# A nanobody against an EthD domain-containing protein

The target, an EthD domain-containing protein from Diaporthales, has the sequence: MASTTSHVTVLYPNKEGYKFDMDYYLKKHMPLVQDKWGSFGLKQYYVTDLRGEDQPYTVTCTLVWEGGLEGFAKGVEAAGAEVMGDVSNFSSEQPLLIKGSVVGTMN

The starting binder is a 116-residue nanobody: EVQLVESGGGQVETGGSLRLSCQASGSNFRNYYIAWFRQRPGKEREFVATIFQNPFFATYGSSVKGRFTISRDNAKSTVYLQMNSLKPEDTAVYYCYAYAGSDKSWGQGTQVTVSS

The two are predicted to dock like this:
Amino acid sequence: MASTTSHVTVLYPNKEGYKFDMDYYLKKHMPLVQDKWGSFGLKQYYVTDLRGEDQPYTVTCTLVWEGGLEGFAKGVEAAGAEVMGDVSNFSSEQPLLIKGSVVGTMN
Amino acid sequence: EVQLVESGGGQVETGGSLRLSCQASGSNFRNYYIAWFRQRPGKEREFVATIFQNPFFATYGSSVKGRFTISRDNAKSTVYLQMNSLKPEDTAVYYCYAYAGSDKSWGQGTQVTVSS
């Protein structure tokens, strides 16, 4: 059986003068994401706070998709405009997205 | 507020190809997420494709995946939809949609008609 776990990682750039509302992100945005995309195979997410360091990104979120990236594509089809349209409510910066299959984990 | 103008629609035979363009006017095109939707006769408007910034990937509706390709040229403030292997079921008005937070805009649409 082919690997079914994939990640989509959302990265918010560290740009001088950026604004990022972590409270809104955790209390409003991520619950919206879970509500809209949970039934399409979104199993878990991890939000990582990188602020306060001289790093290329300020916040990242890794979305863990059971069943591969087809679930993510269906989620975008169903509610992508609503989820992505919410970004300006918490971030001055548009995120970058990267994706891939999980090919190794700890036993 | 962004304004969108679609073009490139027309009549084509089954199996044919068309390329749609969505020309944006206004500032800050780079800040908008851009998607294509379509409305088939008697149906609700449905998602077709969207493209994320730094065009490292796009996402497609299941009925068009493998046949349609979305692309984006920020320098020309334009998003394209290349439609190949067209079927009568693809007959619809195609709409470009742009959004950035609460700033949302639809184009007027362009008709695509695929004859059998």
């Amino acid at each position: 059986m082919a690997s079914t776990t994939s990640h989509v990682t959302v990265l918010y750039p560290n740009k001088e003068g950026y604004k990022f509302d972590m409270d809104y992100y955790l209390k409003k945005h991520m619950p919206l994401v879970q509500d809209k995309w949970g039934s399409f195979g979104l199993k878990q997410y991890y939000v990582t706070d990188l602020r306060g360091e001289d790093q290329p990104y300020t916040v990242t979120c890794t979305l863990v998709w059971e069943g591969g990236l087809e679930g993510f594509a269906k989620g975008v089809e169903a509610a992508g405009a609503e989820v992505m349209g919410d970004v300006s409510n918490f971030s001055s910066e548009q995120p970058l997205l990267i994706k891939g299959s999980v090919v190794g984990t700890m036993n | 507020e962004v304004q969108l103008v679609e073009s490139g629609g027309g009549q084509v035979e089954t199996g044919g190809s068309l390329r749609l363009s969505c020309q944006a006017s206004g500032s800050n095109f780079r800040n908008y997420y851009i998607a294509w939707f379509r409305q088939r006769p008697g149906k609700e408007r449905e998602f077709v494709a969207t493209i994320f910034q730094n065009p490292f990937f796009a996402t497609y509706g299941s009925s068009v995946k493998g046949r349609f390709t979305i692309s984006r040229d920020n320098a020309k403030s334009t998003v394209y939809l290349q439609m190949n292997s067209l079927k009568p079921e693809d007959t619809a008005v195609y709409y470009c949609y742009a959004y950035a937070g609460s700033d949302k805009s639809w184009g007027q649409g362009t008709q695509v008609t695929v004859s059998s």

The site joins a helical surface, including target Phe72, Val76, Ala81 and Met84, to a loop at Gln94 and a strand running from Leu96 to Lys99. Initially, binder Phe52 and Phe57 both cover target Phe72 and Leu97, while binder Tyr33 and Tyr99 rest on the helical surface. Nanobody numbering is sequential along the chain. All structures here are models, and every effect on binding comes from a computed score rather than a measurement.

## The CDR loops around Met84, Gln94 and Leu96

Mutating binder phenylalanine 56 to asparagine is predicted to be tolerated, and the starting design remains the running best. Neither side chain at this CDR2 position keeps steady contact with the target, so losing the ring appears to cost little.

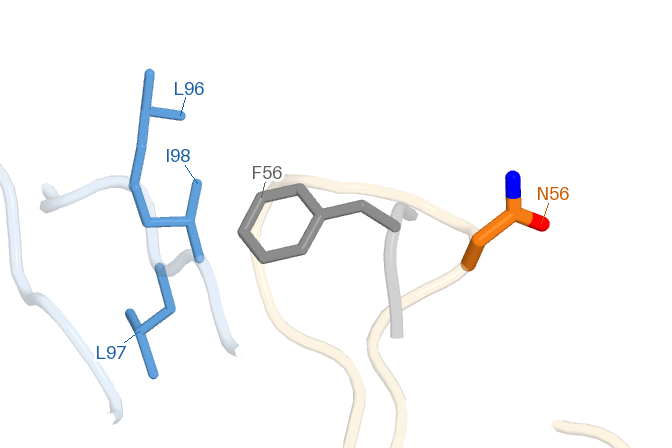
Phenylalanine 56 to asparagine near target Leu96, Leu97 and Ile98, with the old side chain gray, the new one orange and the target's residues blue. These views use one predicted model apiece and draw its polar contacts as dashes; some don't hold up in repeat predictions, and the text doesn't count them.

With binder tyrosine 99 to tryptophan, the predicted effect is negative. The CDR3 tyrosine lies against target Ala81 and Gly85, whereas the mutant cannot be placed reliably. These small residues let a side chain approach the helix closely, and the larger indole may not fit there.

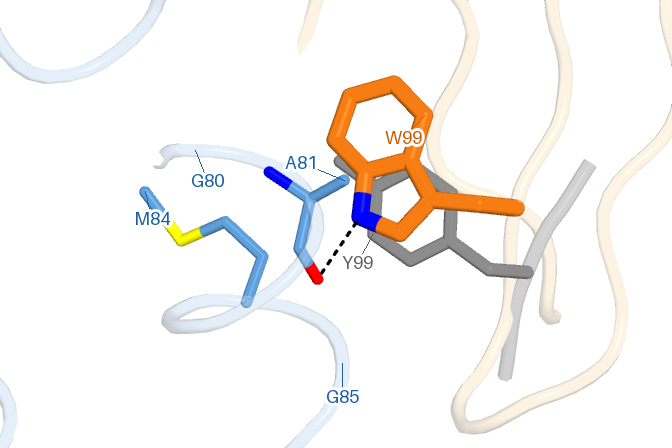
Tyrosine 99 to tryptophan, with target Gly80, Ala81, Met84 and Gly85.

Binder phenylalanine 56 to isoleucine underperforms in silico, and its position on the target becomes uncertain. The contacts offer no explanation, since the phenylalanine has no steady partner. As asparagine is tolerated, the loop may dislike isoleucine's branching close to the backbone.

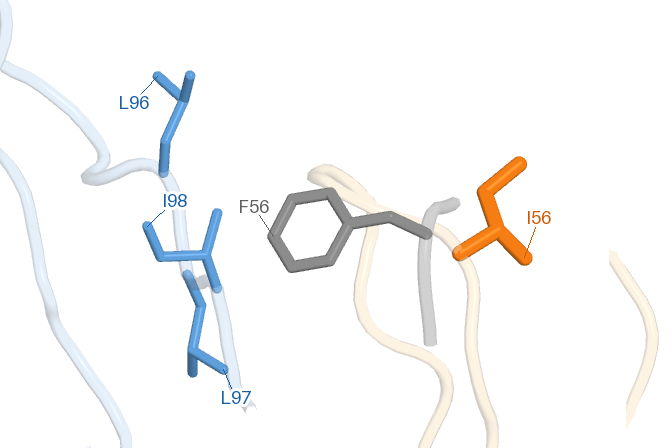
Phenylalanine 56 to isoleucine, with target Leu96, Leu97 and Ile98.

Changing binder asparagine 31 to arginine is predicted to be damaging. In CDR1, the asparagine rests against target Gln94 and hydrogen-bonds to it through its backbone; the mutant yields no dependable complex. Arginine has the same backbone groups, which suggests a difficulty with its long, charged side chain.

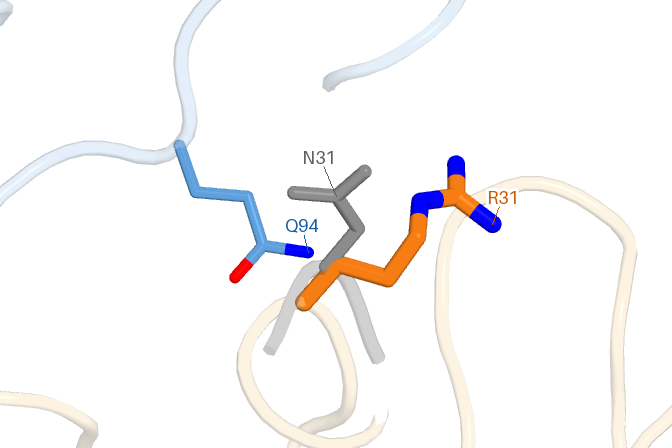
Asparagine 31 to arginine, with target Gln94.

A mutant combining binder arginine 30 to asparagine, tyrosine 32 to isoleucine and tyrosine 99 to isoleucine is far superior by the score and becomes the running best. Position 30 loses a glancing contact with target Gln94, and position 32 has no steady partner before or after. Ile99 meets target Met84 instead of Ala81 and Gly85, a plausible match of flexible and branched hydrophobic side chains.

Elsewhere, binder Phe47 gains target Val76 and the backbone of binder Ser62 hydrogen-bonds to target Glu77, while binder Gly101 loses its backbone bond to target Gly85. The gain belongs to the three mutations together, and all are carried forward.

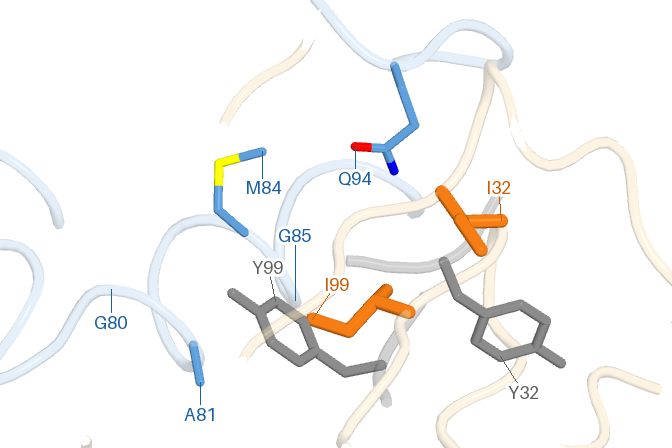
Tyrosine 99 to isoleucine and tyrosine 32 to isoleucine, with target Gly80, Ala81, Met84, Gly85 and Gln94.

Binder tyrosine 33 to asparagine has a strongly negative predicted effect. The CDR1 tyrosine covers target Met84, and without it the model finds no convincing arrangement. Methionine packs well against aromatic rings, and a short polar amide probably cannot supply that surface.

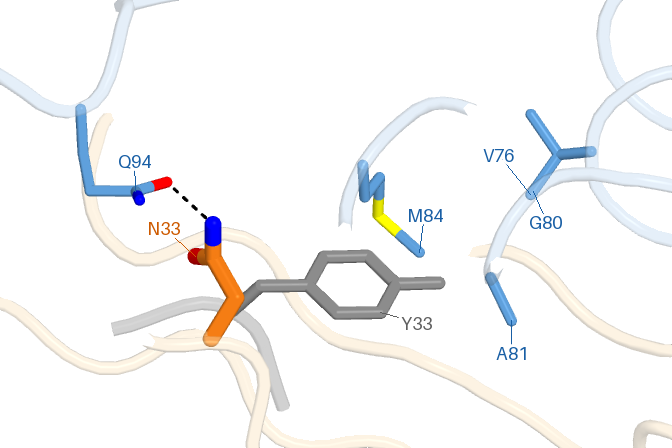
Tyrosine 33 to asparagine, with target Val76, Gly80, Ala81, Met84 and Gln94.

## CDR2 along the target strand

Together, binder glutamine 53 to tyrosine, proline 55 to methionine and serine 102 to glutamine are inferior by the score. Tyr53 keeps the glutamine's contact with target Leu96 and adds Gln94, while binder Thr59 gains target Val76. Position 55 has no steady partner in either form, and position 102 grazes target Asn89 instead of Ser88. The added contacts do not account for the decline, and no single mutation can be blamed.

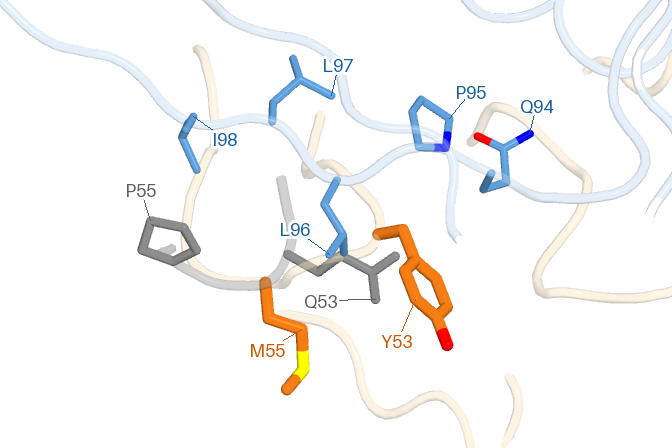
Glutamine 53 to tyrosine and proline 55 to methionine, with target Gln94 through Ile98.

Binder glutamine 53 to asparagine is predicted to be advantageous and joins the running best. The shorter side chain gives up target Leu96, while in CDR3 binder Tyr97 gains target Ala81. Removing a polar amide from beside a leucine may let the nanobody settle more comfortably, though this is an inference.

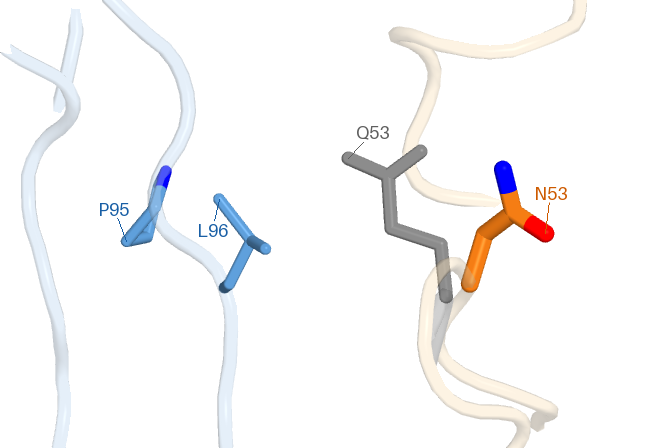
Glutamine 53 to asparagine, with target Pro95 and Leu96.

Made alone, binder proline 55 to methionine underperforms in silico. In the running best, the proline now sits against target Ile98, a contact methionine does not keep. Binder Asn31 and Asn54 gain hydrogen bonds to the target backbone at Gln94 and Leu97, and binder Lys65 forms a salt bridge with target Glu70, but these do not compensate. Proline may serve both as a compact hydrophobic contact and as a restraint on CDR2.

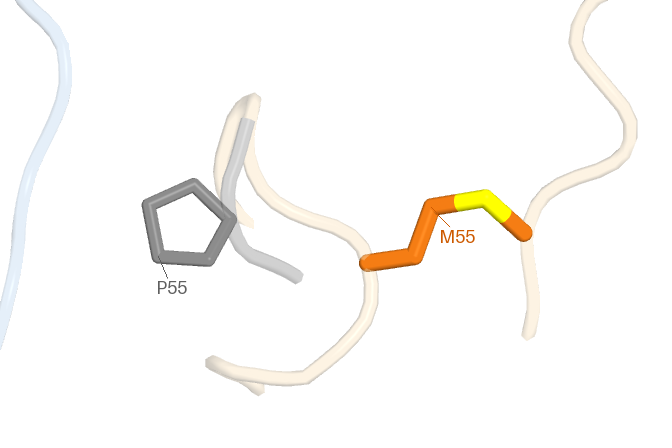
Proline 55 to methionine, with the old binder laid onto the new pose and no target residue near enough to draw.

## The hydrophobic centre

The combination of binder tyrosine 33 to leucine, threonine 50 to glutamate and isoleucine 99 to leucine is predicted to be severely damaging. Beforehand, Tyr33 and Ile99 both cover target Ala81 and Met84, Ile99 also reaches Gly85, and Thr50 brushes target Val76. The mutant has no reliable placement. Reshaping the Met84 contacts and putting a charge beside a valine are both plausible causes, and they cannot be separated.

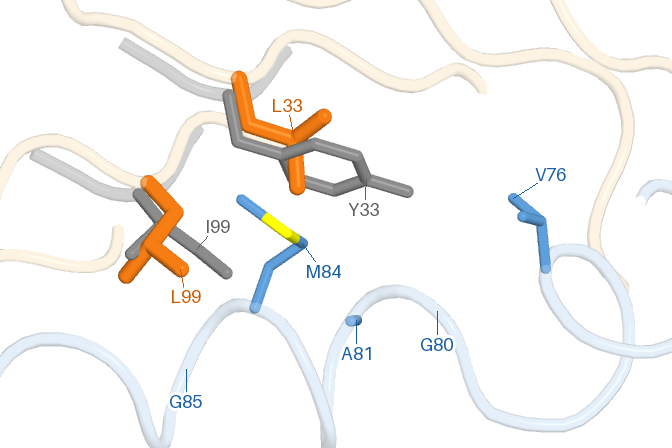
Isoleucine 99 to leucine and tyrosine 33 to leucine, laid onto the earlier design's pose, with target Val76, Gly80, Ala81, Met84 and Gly85.

Binder phenylalanine 52 to leucine, phenylalanine 57 to serine and serine 102 to alanine are together about neutral by the score, and are not retained. Leu52 keeps target Met84 and Leu97 but loses Phe72. Ser57 keeps only Leu97, giving up Val8, Phe72 and Lys99, and Ala102 loses a faint contact with Ser88.

The nanobody also shifts. Binder Tyr33 gains target Gly80 and Gly85, and binder Asn31 bonds to the backbone of target Ser91, while binder Pro55, Thr59 and Ser62 lose contacts. This repositioning may offset the missing rings.

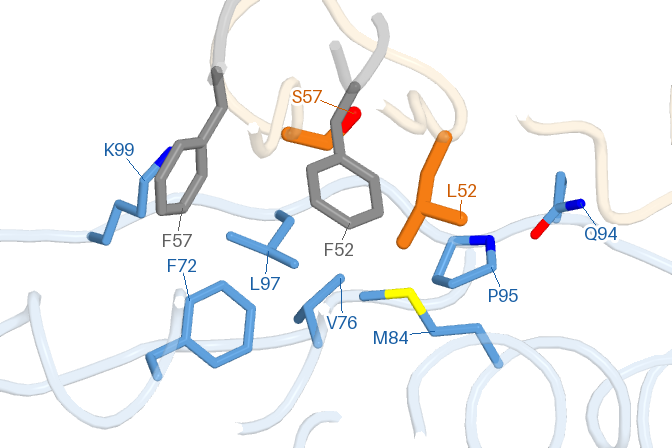
Phenylalanine 52 to leucine and phenylalanine 57 to serine, with target residues including Phe72, Val76, Met84, Leu97 and Lys99.

For binder asparagine 31 to tyrosine, phenylalanine 57 to tyrosine and threonine 59 to alanine, the joint predicted effect is negative. Tyr31 turns a light contact with target Gln94 into a backbone hydrogen bond. Tyr57, however, loses target Val8 and Leu97, and Ala59 exchanges Phe72 and Ala73 for Val76. Binder Phe52 also leaves target Phe72, and binder Ile99 leaves Ala81 and Met84. Thinner central packing seems to outweigh new contacts from binder Ile32 and Tyr33.

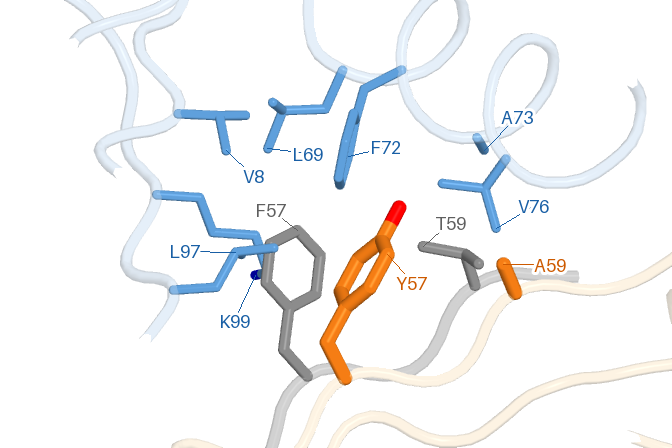
Phenylalanine 57 to tyrosine and threonine 59 to alanine, with target residues including Val8, Phe72, Ala73, Val76 and Leu97.

A mutant carrying binder tyrosine 33 to alanine, phenylalanine 57 to leucine and glycine 101 to threonine is far inferior by the score. It removes the rings over target Met84 and Phe72 and enlarges a glycine that skims target Ser88 and Gln94. No trustworthy complex emerges. Loss of Tyr33 is a reasonable suspect, given the asparagine mutant, but is not isolated here.

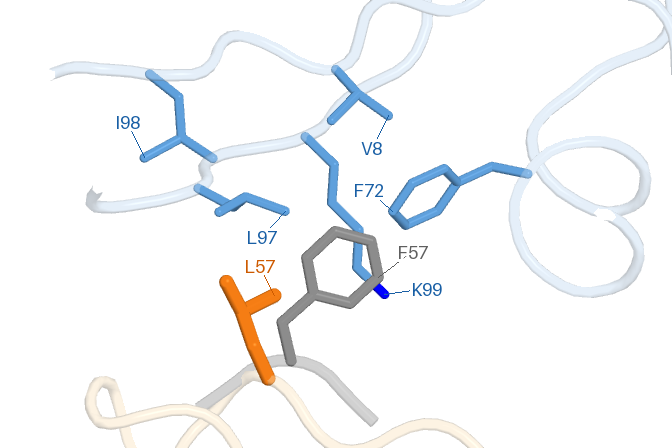
Phenylalanine 57 to leucine, with target Val8, Phe72, Leu97, Ile98 and Lys99.

## Contacts near Ser88, Gln94 and Phe72

Binder serine 102 to lysine is predicted to be tolerated, leaving the running best unchanged. Both residues only graze target Ser88 from CDR3, so the added charge probably remains in solvent.

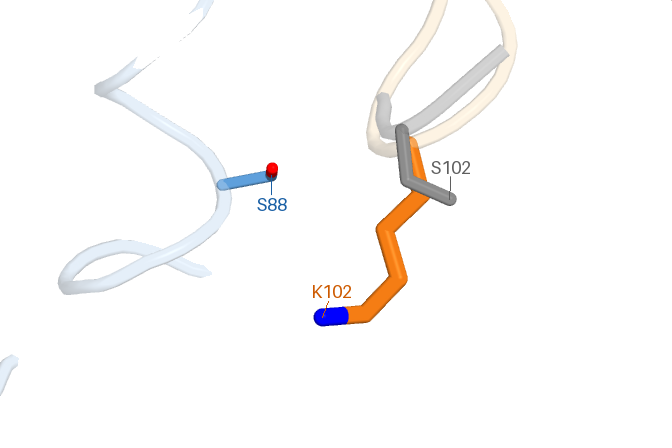
Serine 102 to lysine, with target Ser88.

Binder asparagine 31 to proline outperforms the running best in silico and is carried forward. A slight contact with target Gln94 gives way to backbone hydrogen bonds from both Pro31 and binder Asn30. Binder Ile32 gains target Met84 and Val87, although binder Tyr97 loses Ala81 and Ile99 loses Met84. Proline has no backbone NH, so it must bond through its carbonyl. Its ring may hold CDR1 in a suitable shape, a restraint that arginine and tyrosine lack.

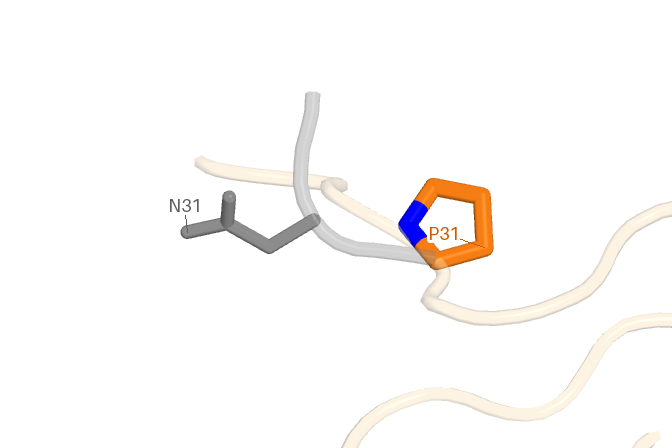
Asparagine 31 to proline, with the old binder laid onto the new pose and no target residue close enough to show.

Binder phenylalanine 52 to tryptophan leaves predicted binding essentially unchanged and is not adopted. Either ring contacts target Phe72, Val76, Met84 and Leu97. Binder Thr59 moves from target Phe72 to Val76, binder Tyr97 regains Ala81, and binder Phe57 loses Val8. The patch appears to accept extra bulk without rewarding it.

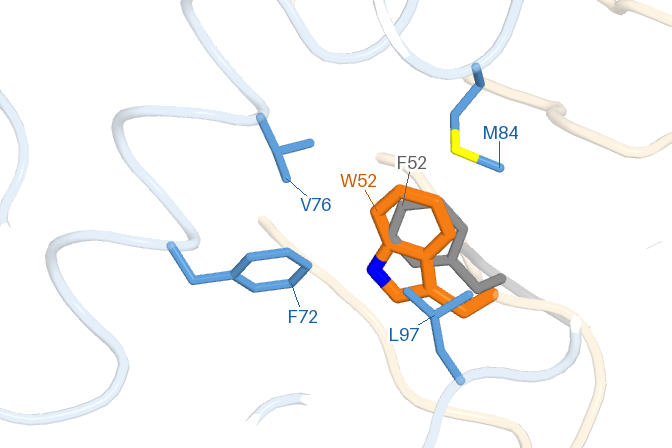
Phenylalanine 52 to tryptophan, with target Phe72, Val76, Met84 and Leu97.

Binder serine 102 to leucine is likewise neutral by the score and is not kept. Leucine brushes target Ser88 just as serine does, suggesting little surface to bury. A salt bridge appears between binder Lys65 and target Glu70, without any clear predicted benefit.

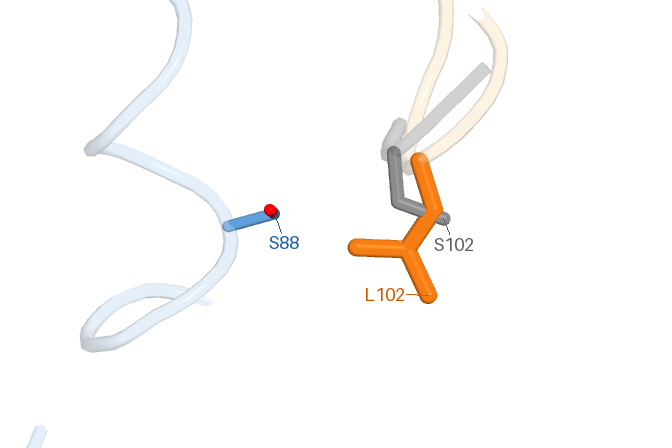
Serine 102 to leucine, with target Ser88.

## What the target wants from a binder

The best design overall carries Asn30, Pro31, Ile32, Asn53 and Ile99. It is far superior to the start by the score, and its interface is modelled with confidence.

Its sequence is: EVQLVESGGGQVETGGSLRLSCQASGSNFNPIYIAWFRQRPGKEREFVATIFNNPFFATYGSSVKGRFTISRDNAKSTVYLQMNSLKPEDTAVYYCYAIAGSDKSWGQGTQVTVSS

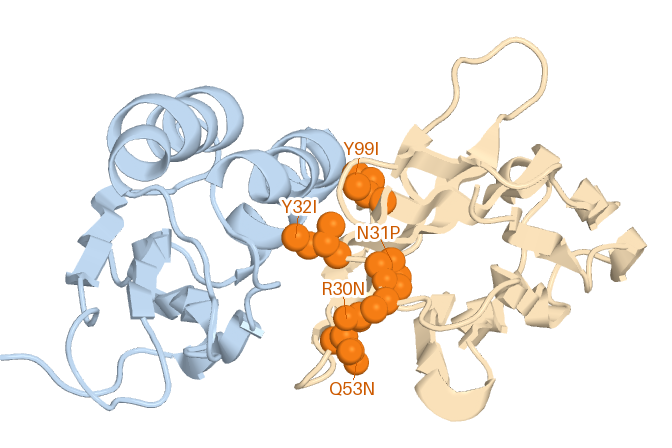
The final complex, with the target pale blue, the binder pale orange and side chains that differ from the start as orange spheres.

The predictions favor hydrophobic cover over the target's helical surface and neighbouring strand. Binder Tyr33, on target Gly80, Ala81 and Met84, has the strongest support, since every mutant lacking it fares far worse. Binder Phe52 and Phe57 cover target Phe72 and Leu97, although tryptophan serves at 52 and a shifted pose tolerates smaller residues at both. Binder Ile99 rests on target Ala81 and Gly85, while binder Phe47, Thr59 and Ser62 engage the stretch from Phe72 to Glu77.

At the edges, the predictions favor a CDR1 that offers backbone bonds to target Gln94, with proline at 31 and isoleucine at 32 reaching Met84 and Val87. In CDR2 they favor the short asparagine at 53 and proline at 55, against target Ile98. Position 102 accepts polar, charged and hydrophobic side chains alike. They argue against replacing Tyr33 and, in the backgrounds tested, against arginine at 31, methionine at 55, isoleucine at 56 and tryptophan at 99.